Antibody side chains against a basic face of the HicA toxin

How does an antibody hold on to a surface crowded with charged and polar groups? Each one it covers must give up some of its water and find a partner in exchange. Our target, a HicA family toxin of a type II toxin-antitoxin system from Pseudomonadota, poses this problem across strands and loops rich in arginine and lysine, interspersed with aspartates and bordered by a few hydrophobic side chains.

The target sequence: MYNIQKKRKGKQKCLPYGYNTWQGGAVKQSEFRRWLESQGVDVTNGTNHLKLRYHDKRSVMPRHPGDEIKDTLRKAILKQLGLN

The starting antibody Fv: VH: EVQLVESGGGLVQPGGSLRLSCAASGFTLSNYDMNWVRQAPGKGLEWVGEIIVSAKSYTTHYAESVKGRFTISRDDSKNSLYLQMNSLKTEDTAVYYCAREYVDPDDTGDPNADYAPWGQGTTVTVSS VL: DIVMTQTPLSLSVTPGQPASISCKSSQSLLAALGVNLLNWVLQKPGQSPQRLIYEASNRFSGVPDRFSGSGSGTDFTLKISRVEAEDVGVYYCMQEMSPRTFGQGTKLEIK

Predicted complex (target, then binder):
């Protein structure tokens, strides 16, 4: 399991390690949340979803820490936040 | 009972400064994201900015029209939100509202957490 | 900024009749999870604004069920199934996909 601080690289040259480069499939919501927060994403509570804010970009993600975040959902969230 | 009360509005000349307050009661302000919204006379609503509460930090975001001139802050010991307005322009004339963001009650244990109240507003007039 | 366009800007309705307000956004408000980041807000005469609908179709607590929201992407609608005198005011749509912006407002009156 990578410590993202050890594997940091510029956005233009390669993707950050962690959940974006995980070996396919899904990650847990709590793990993805921690990674997003490490990138400077603000994560706050909403009524049905967690609200995500990064600069002027917004997205949402599942509220439950144990929920599976499928790869397609993770990519959609990253695209909406401009972290792809 | 949840309540938000804005104060500090008044008449000010262009280029002047003014500090608005939003006193919260019936809930712990530091647990909620907060917004400032304004309404110019006879016009619609305009978002001014927000202060976001997260486990690690407090961040603020602003509408482009006020960025660099307005600053949102909070004082948790007084359960109060503030809007510092500098370099005021006539276009800043409006009623200013503070508004609480909603949160799932299951996350806070507060049965009113999914309520998104607004204050009564305070009037700012920027005129020569 | 995302531009929000409401139609009509003014609406006069006989009590008990339905009303419908359209809101169109310059960009999609469809976020992850299939969630539309669109709110409806009412400002009654002489009062502060109040939220009615979040995520396009969910009513806030205490909002009567005669209010319903629908739509997705760039096209949204607020419907009032039977207008009552207390429903008069200005209705705004508001997006949360980027820094919040409001539509111009739709004034609802009783005739």
């Amino acid at each position: 399991m990578y410590n993202i601080q050890k594997k940091r690289k510029g956005k233009q040259k390669c993707l950050p390690y962690g959940y974006n480069t995980w070996q396919g499939g899904a990650v847990k919501q709590s793990e993805f949340r921690r990674w997003l927060e490490s990138q400077g994403v603000d994560v706050t509570n909403g009524t049905n979803h967690l609200k995500l804010r990064y600069h002027d970009k917004r997205s949402v993600m599942p509220r439950h820490p144990g929920d599976e975040i499928k790869d397609t959902l993770r990519k959609a969230i990253l695209k909406q936040l401009g972290l792809n | 009972e949840v309540q938000l009360v804005e104060s500090g509005g008044g008449l000010v000349q262009p280029g002047g400064s003014l500090r608005l307050s939003c006193a919260a009661s019936g809930f712990t302000l530091s647990n909620y994201d907060m917004n400032w919204v304004r309404q110019a006379p006879g016009k619609g609503l305009e978002w001014v900015g927000e202060i976001i509460v997260s486990a690690k930090s407090y961040t603020t975001h602003y509408a482009e029209s006020v960025k660099g001139r307005f600053t949102i802050s909070r004082d948790d010991s007084k359960n109060s939100l503030y809007l510092q307005m500098n370099s005021l322009k006539t276009e800043d004339t409006a009623v200013y509202y503070c508004a609480r963001e909603y949160v799932d009650p299951d996350d806070t244990g507060d049965p009113n957490a999914d309520y998104a109240p607004w204050g009564q507003g305070t009037t700012v007039t920027v005129s020569s | 900024d995302i531009v929000m366009t409401q139609t009509p800007l003014s609406l006069s309705v006989t009590p008990g009749q339905p009303a419908s307000i359209s809101c169109k956004s310059s960009q999609s408000l469809l976020a992850a999870l299939g969630v539309n980041l669109l709110n409806w807000v009412l400002q009654k005469p002489g009062q502060s604004p109040q939220r009615l609908i979040y995520e396009a179709s969910n009513r806030f607590s205490g909002v009567p069920d005669r209010f319903s929201g629908s739509g997705s992407g760039t096209d949204f609608t607020l419907k009032i199934s039977r207008v009552e005198a207390e429903d008069v005011g200005v209705y705004y749509c508001m997006q949360e996909m980027s820094p919040r912006t409001f539509g111009q407002g739709t004034k609802l009156e009783i005739k």

Every structure and every effect on binding described here is computed by a predictive model, and none is measured. Antibody residues carry H: for the heavy chain or L: for the light chain, and target residues have no prefix. Numbering runs sequentially along each chain and follows no antibody convention.

In the starting model, H:Asp33, H:Glu50, H:Glu101, H:Asp104 and H:Asp107 form salt bridges with the target's Lys51, Arg53, Arg58 and Arg63, while CDR-L1 lies against the region around Val60 and Leu73. Each mutant is compared with the current lead, the best design up to that point, which at first is the starting Fv.

1. Suppose H:Glu50→Tyr/L:Glu55→Arg were present. Would the antibody become a poorer binder? Yes, a far poorer one, by prediction. In the current lead, H:Glu50 of CDR-H2 forms salt bridges with Arg53 and Arg58, and L:Glu55 of CDR-L2 hydrogen-bonds to Asn48 and His49. The mutant cannot be placed reliably on the target, so its contacts are unknown. Removing two acids and adding a positive charge plausibly suits this basic surface badly, though we cannot divide the blame.

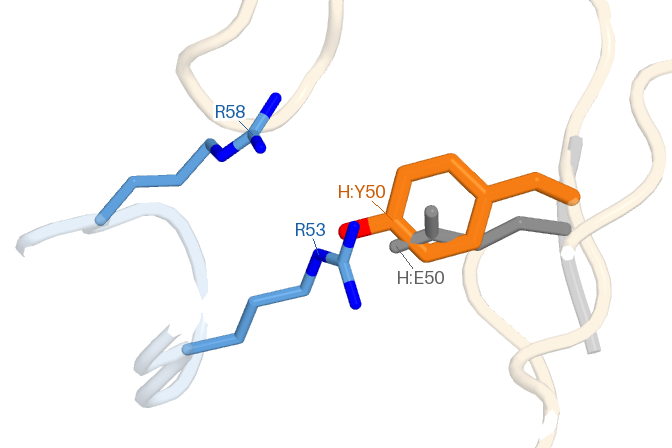
H:Glu50→Tyr is shown with the old side chain in gray, the new one in orange, and the target's Arg53 and Arg58 in blue. These views use one predicted model apiece and draw its polar contacts as dashes; the text counts only contacts that most of the models share.

2. If the current lead acquires H:Thr59→Lys, which way does binding move? Probably nowhere; the prediction stays about flat. This CDR-H2 threonine rests against Asp42 and hydrogen-bonds to it. Lysine stays against Asp42 and forms a salt bridge instead, but H:Asp33 loses its hydrogen bond and packing with Thr44. Gain and loss may cancel, and the substitution is not kept.

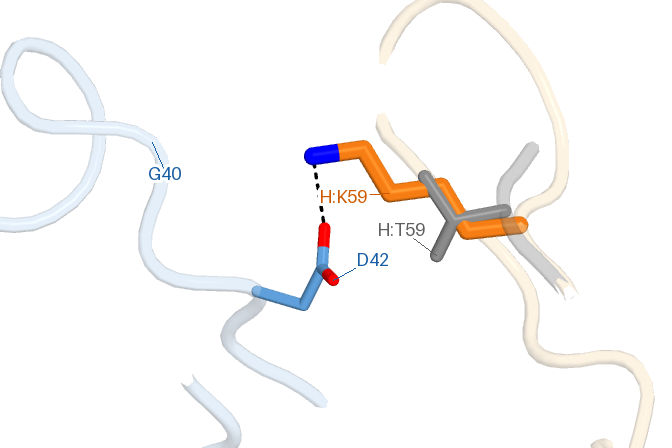
H:Thr59→Lys is shown beside the target's Gly40 and Asp42.

3. Suppose we swap in H:Ile52→Leu/H:Asp107→Pro. Is that an upgrade? No, it is predicted to be more of a wash. H:Ile52 of CDR-H2 lies against Asp42 and Arg53, while H:Asp107 of CDR-H3 touches Asn45 and pairs with Arg63. Neither replacement holds a consistent contact in this mutant. H:Asp33 also lets go of Thr44 and L:Glu55 loses its hydrogen bond to Asn48, while H:Asp104 gains packing against Gly46. The contacts do not explain why so many losses cost so little. The current lead stays.

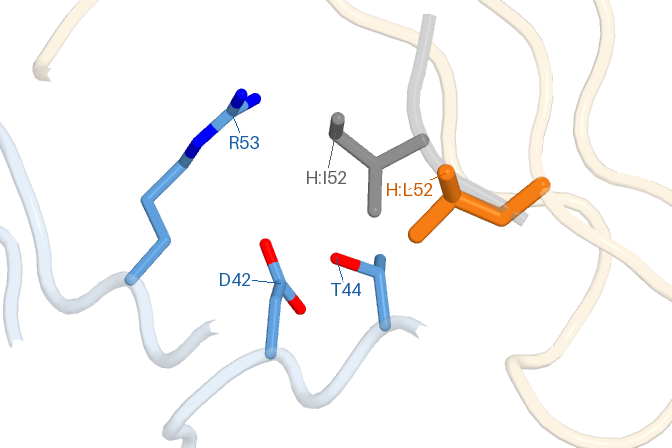
H:Ile52→Leu is shown with the target's Asp42, Thr44 and Arg53.

4. Would you expect L:Ser98→Asp to destabilise the complex? Yes, the modelled complex is likely destabilised. The CDR-L3 serine only grazes Asp56 and Arg58, and the mutant has no dependable bound arrangement. An acid may look attractive near Arg58, but it would also sit near Asp56, and repulsion there is one possible cause. The serine remains.

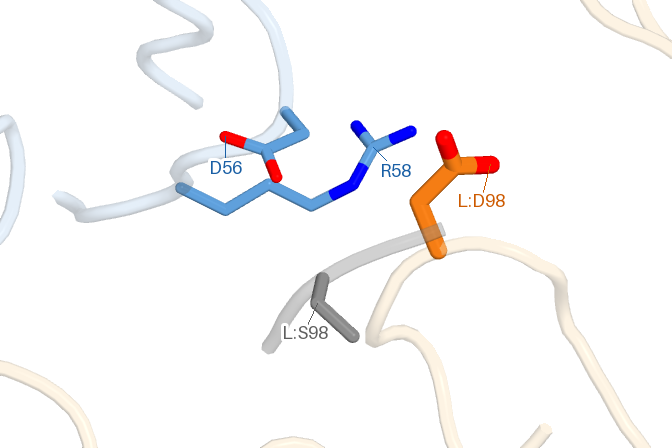
L:Ser98→Asp is shown near the target's Asp56 and Arg58.

5. Relative to the current lead, is H:Glu50→Gln/H:Ile52→Gln a tighter or a looser binder? Much looser, the model predicts, and it is set aside. Glutamine keeps roughly the shape of H:Glu50 but lacks the charge behind its salt bridges to Arg53 and Arg58. The second glutamine puts a polar amide where H:Ile52 offers hydrocarbon to Asp42 and Arg53. The new contacts are uncertain. Both mutants lacking H:Glu50 fare very badly, which suggests that its charge matters, although neither changes it alone.

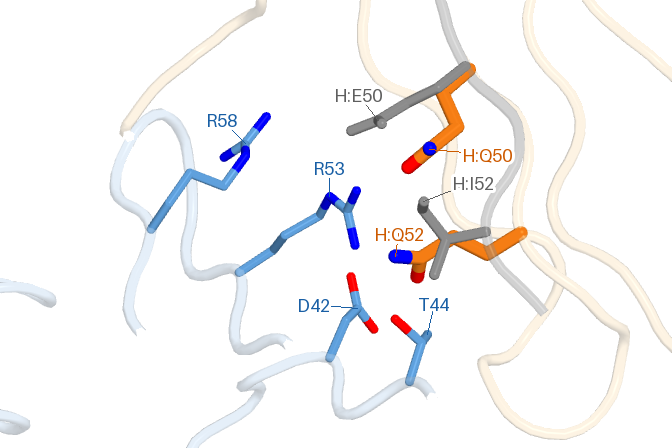
H:Glu50→Gln/H:Ile52→Gln is laid onto the earlier design's pose, with the target's Asp42, Thr44, Arg53 and Arg58.

6. Is the L:Met97→Glu mutant going to bind worse? Yes, far worse in the prediction. This CDR-L3 methionine brushes Asp56, Lys57, Arg58 and Gln80, and with glutamate the model finds no convincing placement. As at neighbouring L:Ser98, an added acid is unwelcome despite basic residues nearby. It may be repelled by Asp56, or shed water without finding a well-placed partner. The current lead is unchanged.

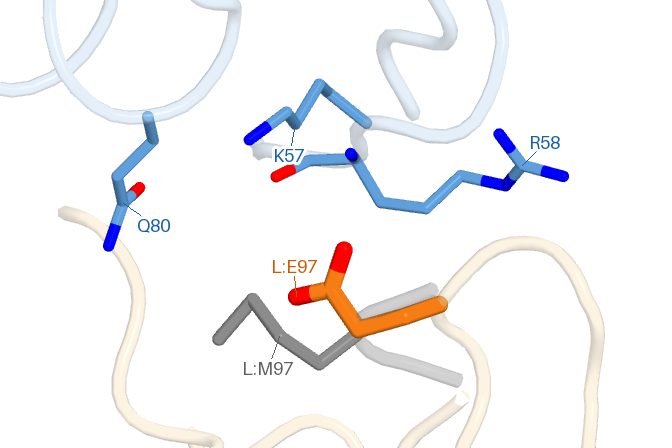
L:Met97→Glu is laid onto the earlier design's pose, with the target's Lys57, Arg58 and Gln80.

7. Suppose the antibody carried H:Glu101→Asp/L:Glu55→Tyr. Would it be a poorer binder? Yes, it is expected to be much poorer, so neither substitution is kept. H:Glu101 of CDR-H3 forms a salt bridge with Lys51, and L:Glu55 hydrogen-bonds to Asn48 and His49. With no trustworthy structure for the mutant, we can only reason from chemistry. Aspartate, one methylene shorter, may fall short of Lys51, and tyrosine may be too bulky to reproduce the hydrogen bonds. Either or both could be responsible.

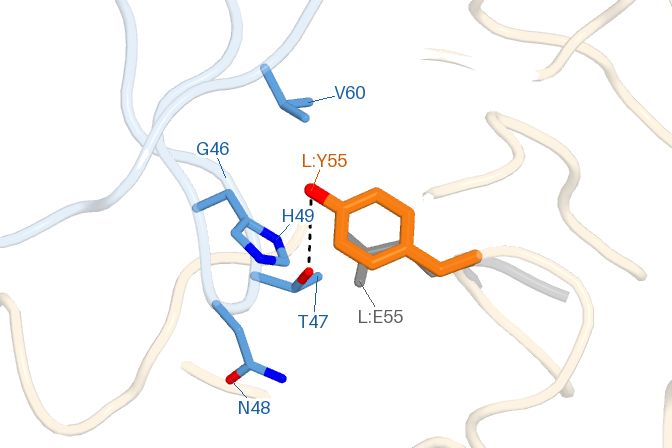
L:Glu55→Tyr is shown with the target's Gly46, Thr47, Asn48, His49 and Val60.

8. If the current lead takes on L:Leu33→Tyr, in which direction does binding go? Downward, most likely, according to the model. This CDR-L1 leucine nestles among His49, Val60, Met61, Pro62 and Leu73, a largely hydrophobic patch. Tyrosine brings a longer, flat side chain ending in a hydroxyl, and the mutant's position on the target is unresolved. The patch seems to suit a compact aliphatic group, and leucine stays.

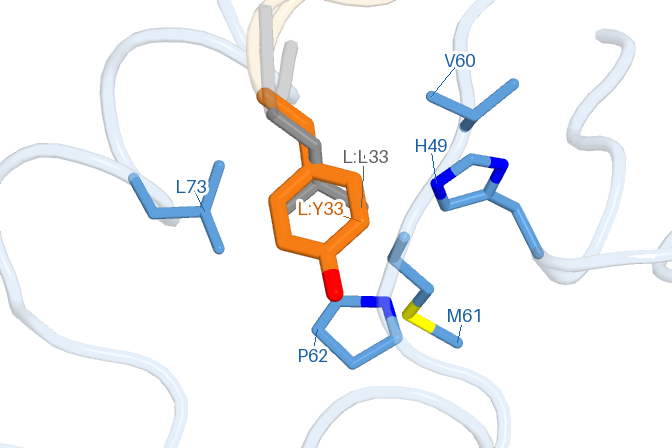
L:Leu33→Tyr is shown among the target's His49, Val60, Met61, Pro62 and Leu73.

9. Say we put in H:Glu101→Tyr. Would that be an upgrade for binding? No, a predicted downgrade. A neutral ring cannot replace the glutamate's salt bridge to Lys51, and no reliable complex emerges to show what it does instead. Because this substitution comes alone, it gives more direct evidence that glutamate suits the position, probably through its charge and reach. We keep the glutamate.

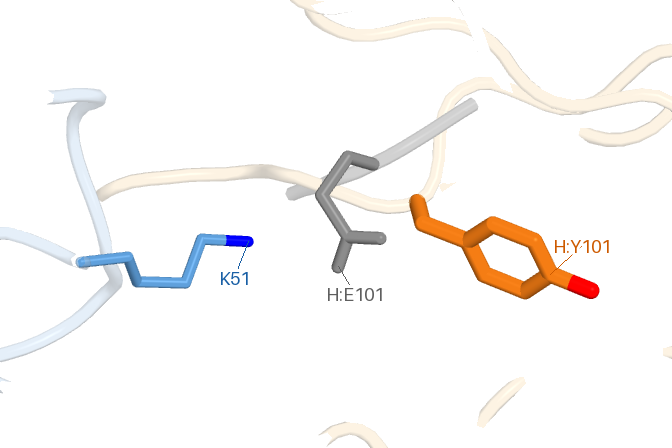
H:Glu101→Tyr is shown beside the target's Lys51.

10. Would you expect H:Asp107→Val/L:Met97→Ala to destabilise the complex? No, the complex is predicted to be greatly stabilised, and this mutant becomes the current lead. H:Val107 keeps the contact with Asn45 and gives up the salt bridge to Arg63, which still has H:Asp104 as a partner. L:Ala97 skims Asp56 and Arg58 but, unlike methionine, does not reach Lys57 or Gln80. Elsewhere, L:Arg100 no longer sits close to the like charge of Arg53. Less repulsion and less bulk may let the surfaces settle together, but neither substitution can take the credit alone.

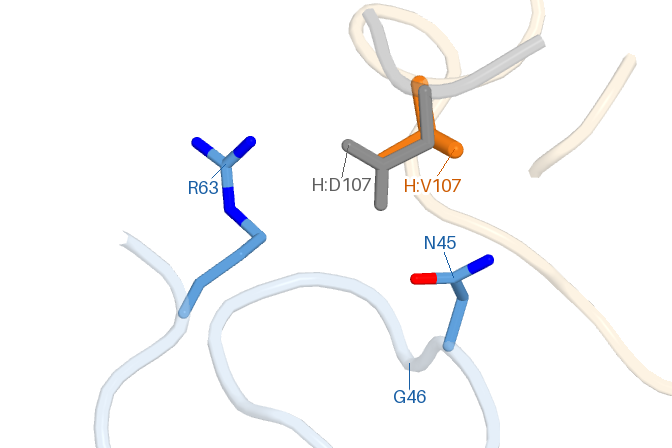
H:Asp107→Val is shown with the target's Asn45, Gly46 and Arg63.

11. Compared with this new lead, is H:Lys56→Ser/L:Ala31→Ile tighter or looser? Looser, as computed. H:Lys56 of CDR-H2 has only a glancing contact with Glu37, and serine has no lasting one. In CDR-L1, L:Ala31 scarcely meets Val60 and Gln80, whereas isoleucine presses against both and against Ser59. Meanwhile the backbone hydrogen bond from L:Leu30 to Gln80 disappears. The extra bulk may shift the loop, though the heavy-chain substitution could also contribute. Both are dropped.

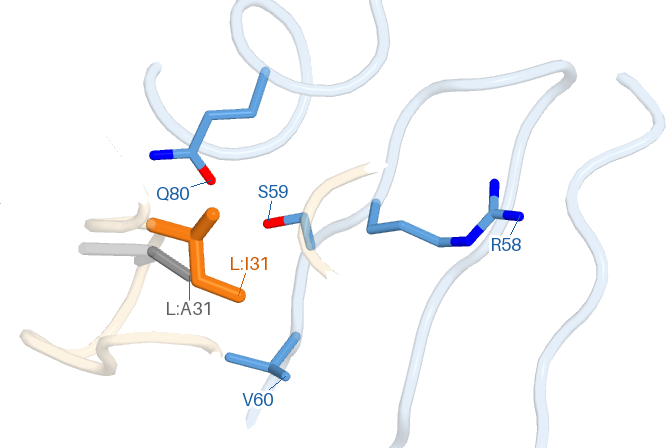
L:Ala31→Ile is shown with the target's Arg58, Ser59, Val60 and Gln80.

12. Will the L:Leu33→Trp mutant bind the target worse? Yes, predicted binding is far worse. Tryptophan still lies against His49, Met61, Pro62 and Leu73, but it loses the leucine's contact with Val60, and neighbouring L:Ala32 now touches Ala76. Taken with the tyrosine result, this suggests that large aromatic rings fit the patch poorly, however hydrophobic they are. Leucine is retained.

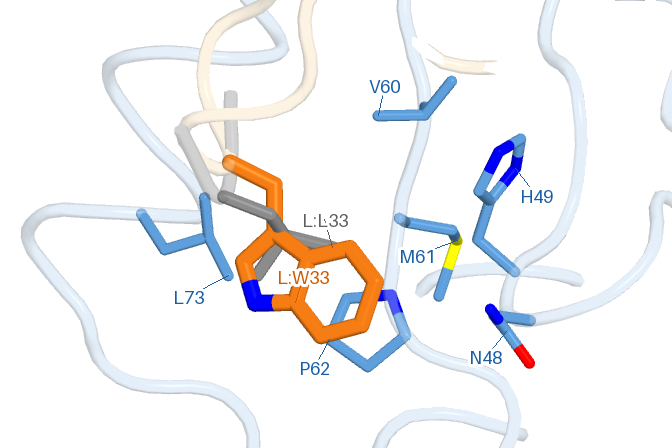
L:Leu33→Trp is shown among the target's Asn48, His49, Val60, Met61, Pro62 and Leu73.

13. Suppose H:Asp33→Trp were present. Would we have a poorer binder? Yes, a much poorer one in the model, and the current lead stands. This CDR-H1 aspartate touches and hydrogen-bonds to Thr44 and forms a salt bridge with Arg53. Tryptophan spreads over Asp42, Val43, Thr44 and Arg53 but makes neither polar interaction. Elsewhere, H:His61 gains packing and a hydrogen bond with Arg53, and H:Glu101 gains a salt bridge to Arg58. The added contacts apparently cannot make up for a small, well-placed carboxylate.

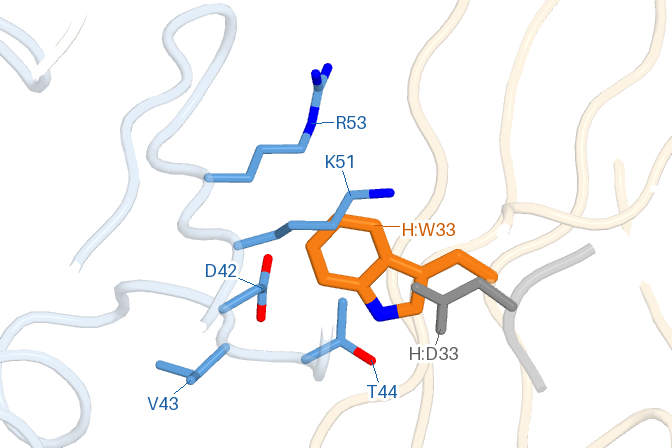
H:Asp33→Trp is shown with the target's Asp42, Val43, Thr44, Lys51 and Arg53.

14. Imagine the current lead acquiring H:Tyr102→Pro. Which way would binding move? Upward, most likely, and on that prediction the mutant becomes the current lead. Before the substitution, this CDR-H3 tyrosine leans on Thr47 and Lys51. Proline only brushes Asn45, Gly46 and Thr47, while H:Ile52 gains a contact with Thr44. The contacts alone hardly explain the gain. Proline restricts the backbone, so it may help shape the loop between H:Glu101 and H:Asp104.

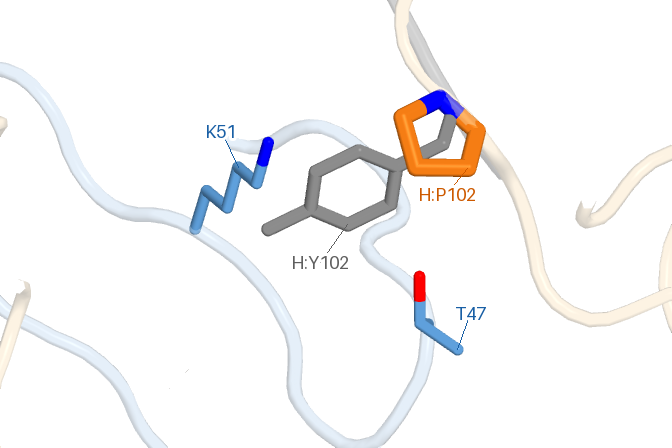
H:Tyr102→Pro is shown with the target's Thr47 and Lys51.

15. Suppose we swap in H:Ile52→Leu/H:Lys56→Ala. Is that an upgrade? Yes, a predicted upgrade, and both substitutions are carried forward. H:Leu52 lies against Asp42, Thr44 and Arg53, as isoleucine does. H:Lys56 has no persistent contact in the current lead, whereas alanine settles against Asp42, which H:Ser54 stops touching. A small side chain may fit there more easily than a long, mobile one. Leucine also appears in the neutral third mutant, where it holds no contact, so its role seems to depend on its surroundings, and its share here is unknown.

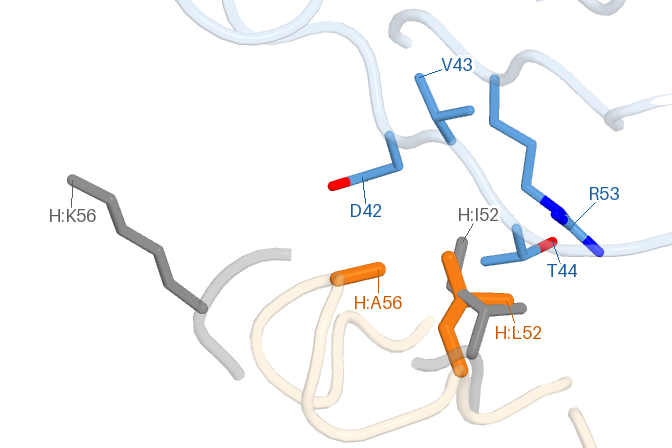
H:Ile52→Leu/H:Lys56→Ala is shown with the target's Asp42, Val43, Thr44 and Arg53.

The best design of the series carries H:Ile52→Leu/H:Lys56→Ala/H:Tyr102→Pro/H:Asp107→Val/L:Met97→Ala. It is predicted to bind far better than the start, and its interface is modelled with confidence.

Its sequence: VH: EVQLVESGGGLVQPGGSLRLSCAASGFTLSNYDMNWVRQAPGKGLEWVGEILVSAASYTTHYAESVKGRFTISRDDSKNSLYLQMNSLKTEDTAVYYCAREPVDPDVTGDPNADYAPWGQGTTVTVSS VL: DIVMTQTPLSLSVTPGQPASISCKSSQSLLAALGVNLLNWVLQKPGQSPQRLIYEASNRFSGVPDRFSGSGSGTDFTLKISRVEAEDVGVYYCMQEASPRTFGQGTKLEIK

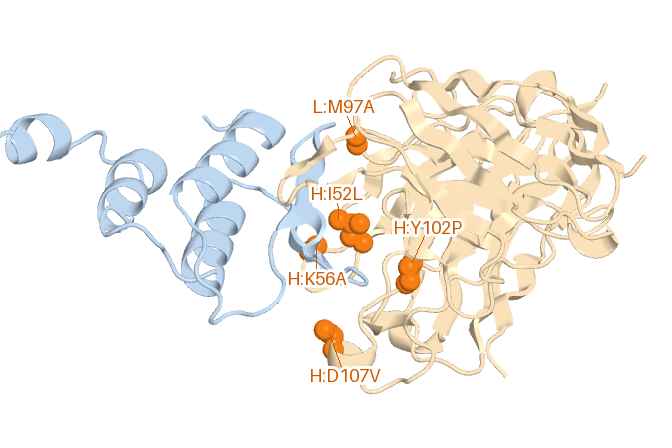
The whole final complex is shown with the target in pale blue, the antibody in pale orange, and the side chains that differ from the start as orange spheres.

So what does this target want from a binder? The predictions favor acids in particular places: H:Asp33 at Thr44 and Arg53, H:Glu50 at Arg53 and Arg58, H:Glu101 at Lys51, and L:Glu55 at Asn48 and His49. Single substitutions support H:Asp33 and H:Glu101, while the case for the other two rests on paired ones. H:Asp104, which pairs with Arg63 and makes a backbone hydrogen bond with Gly46, also carries the modelled interface but is never varied.

Around these charges, the predictions favor modest nonpolar side chains. L:Leu33 fills the patch around Val60 and Leu73, with backbone hydrogen bonds from L:Leu30 and L:Ala32 to Gln80 alongside. H:Leu52 and H:Ala56 sit by Asp42, H:Val107 by Asn45 and L:Ala97 near Arg58, although these four are assessed only in pairs. Within CDR-H3, H:Pro102 is preferred to tyrosine.

The predictions disfavor aromatic rings in place of L:Leu33, H:Asp33 or H:Glu101, and new acids at light-chain positions 97 and 98, near the target's Asp56. Even on this basic surface, they reward the placement of a charge and the fit of a side chain more than extra negative charge or extra contact.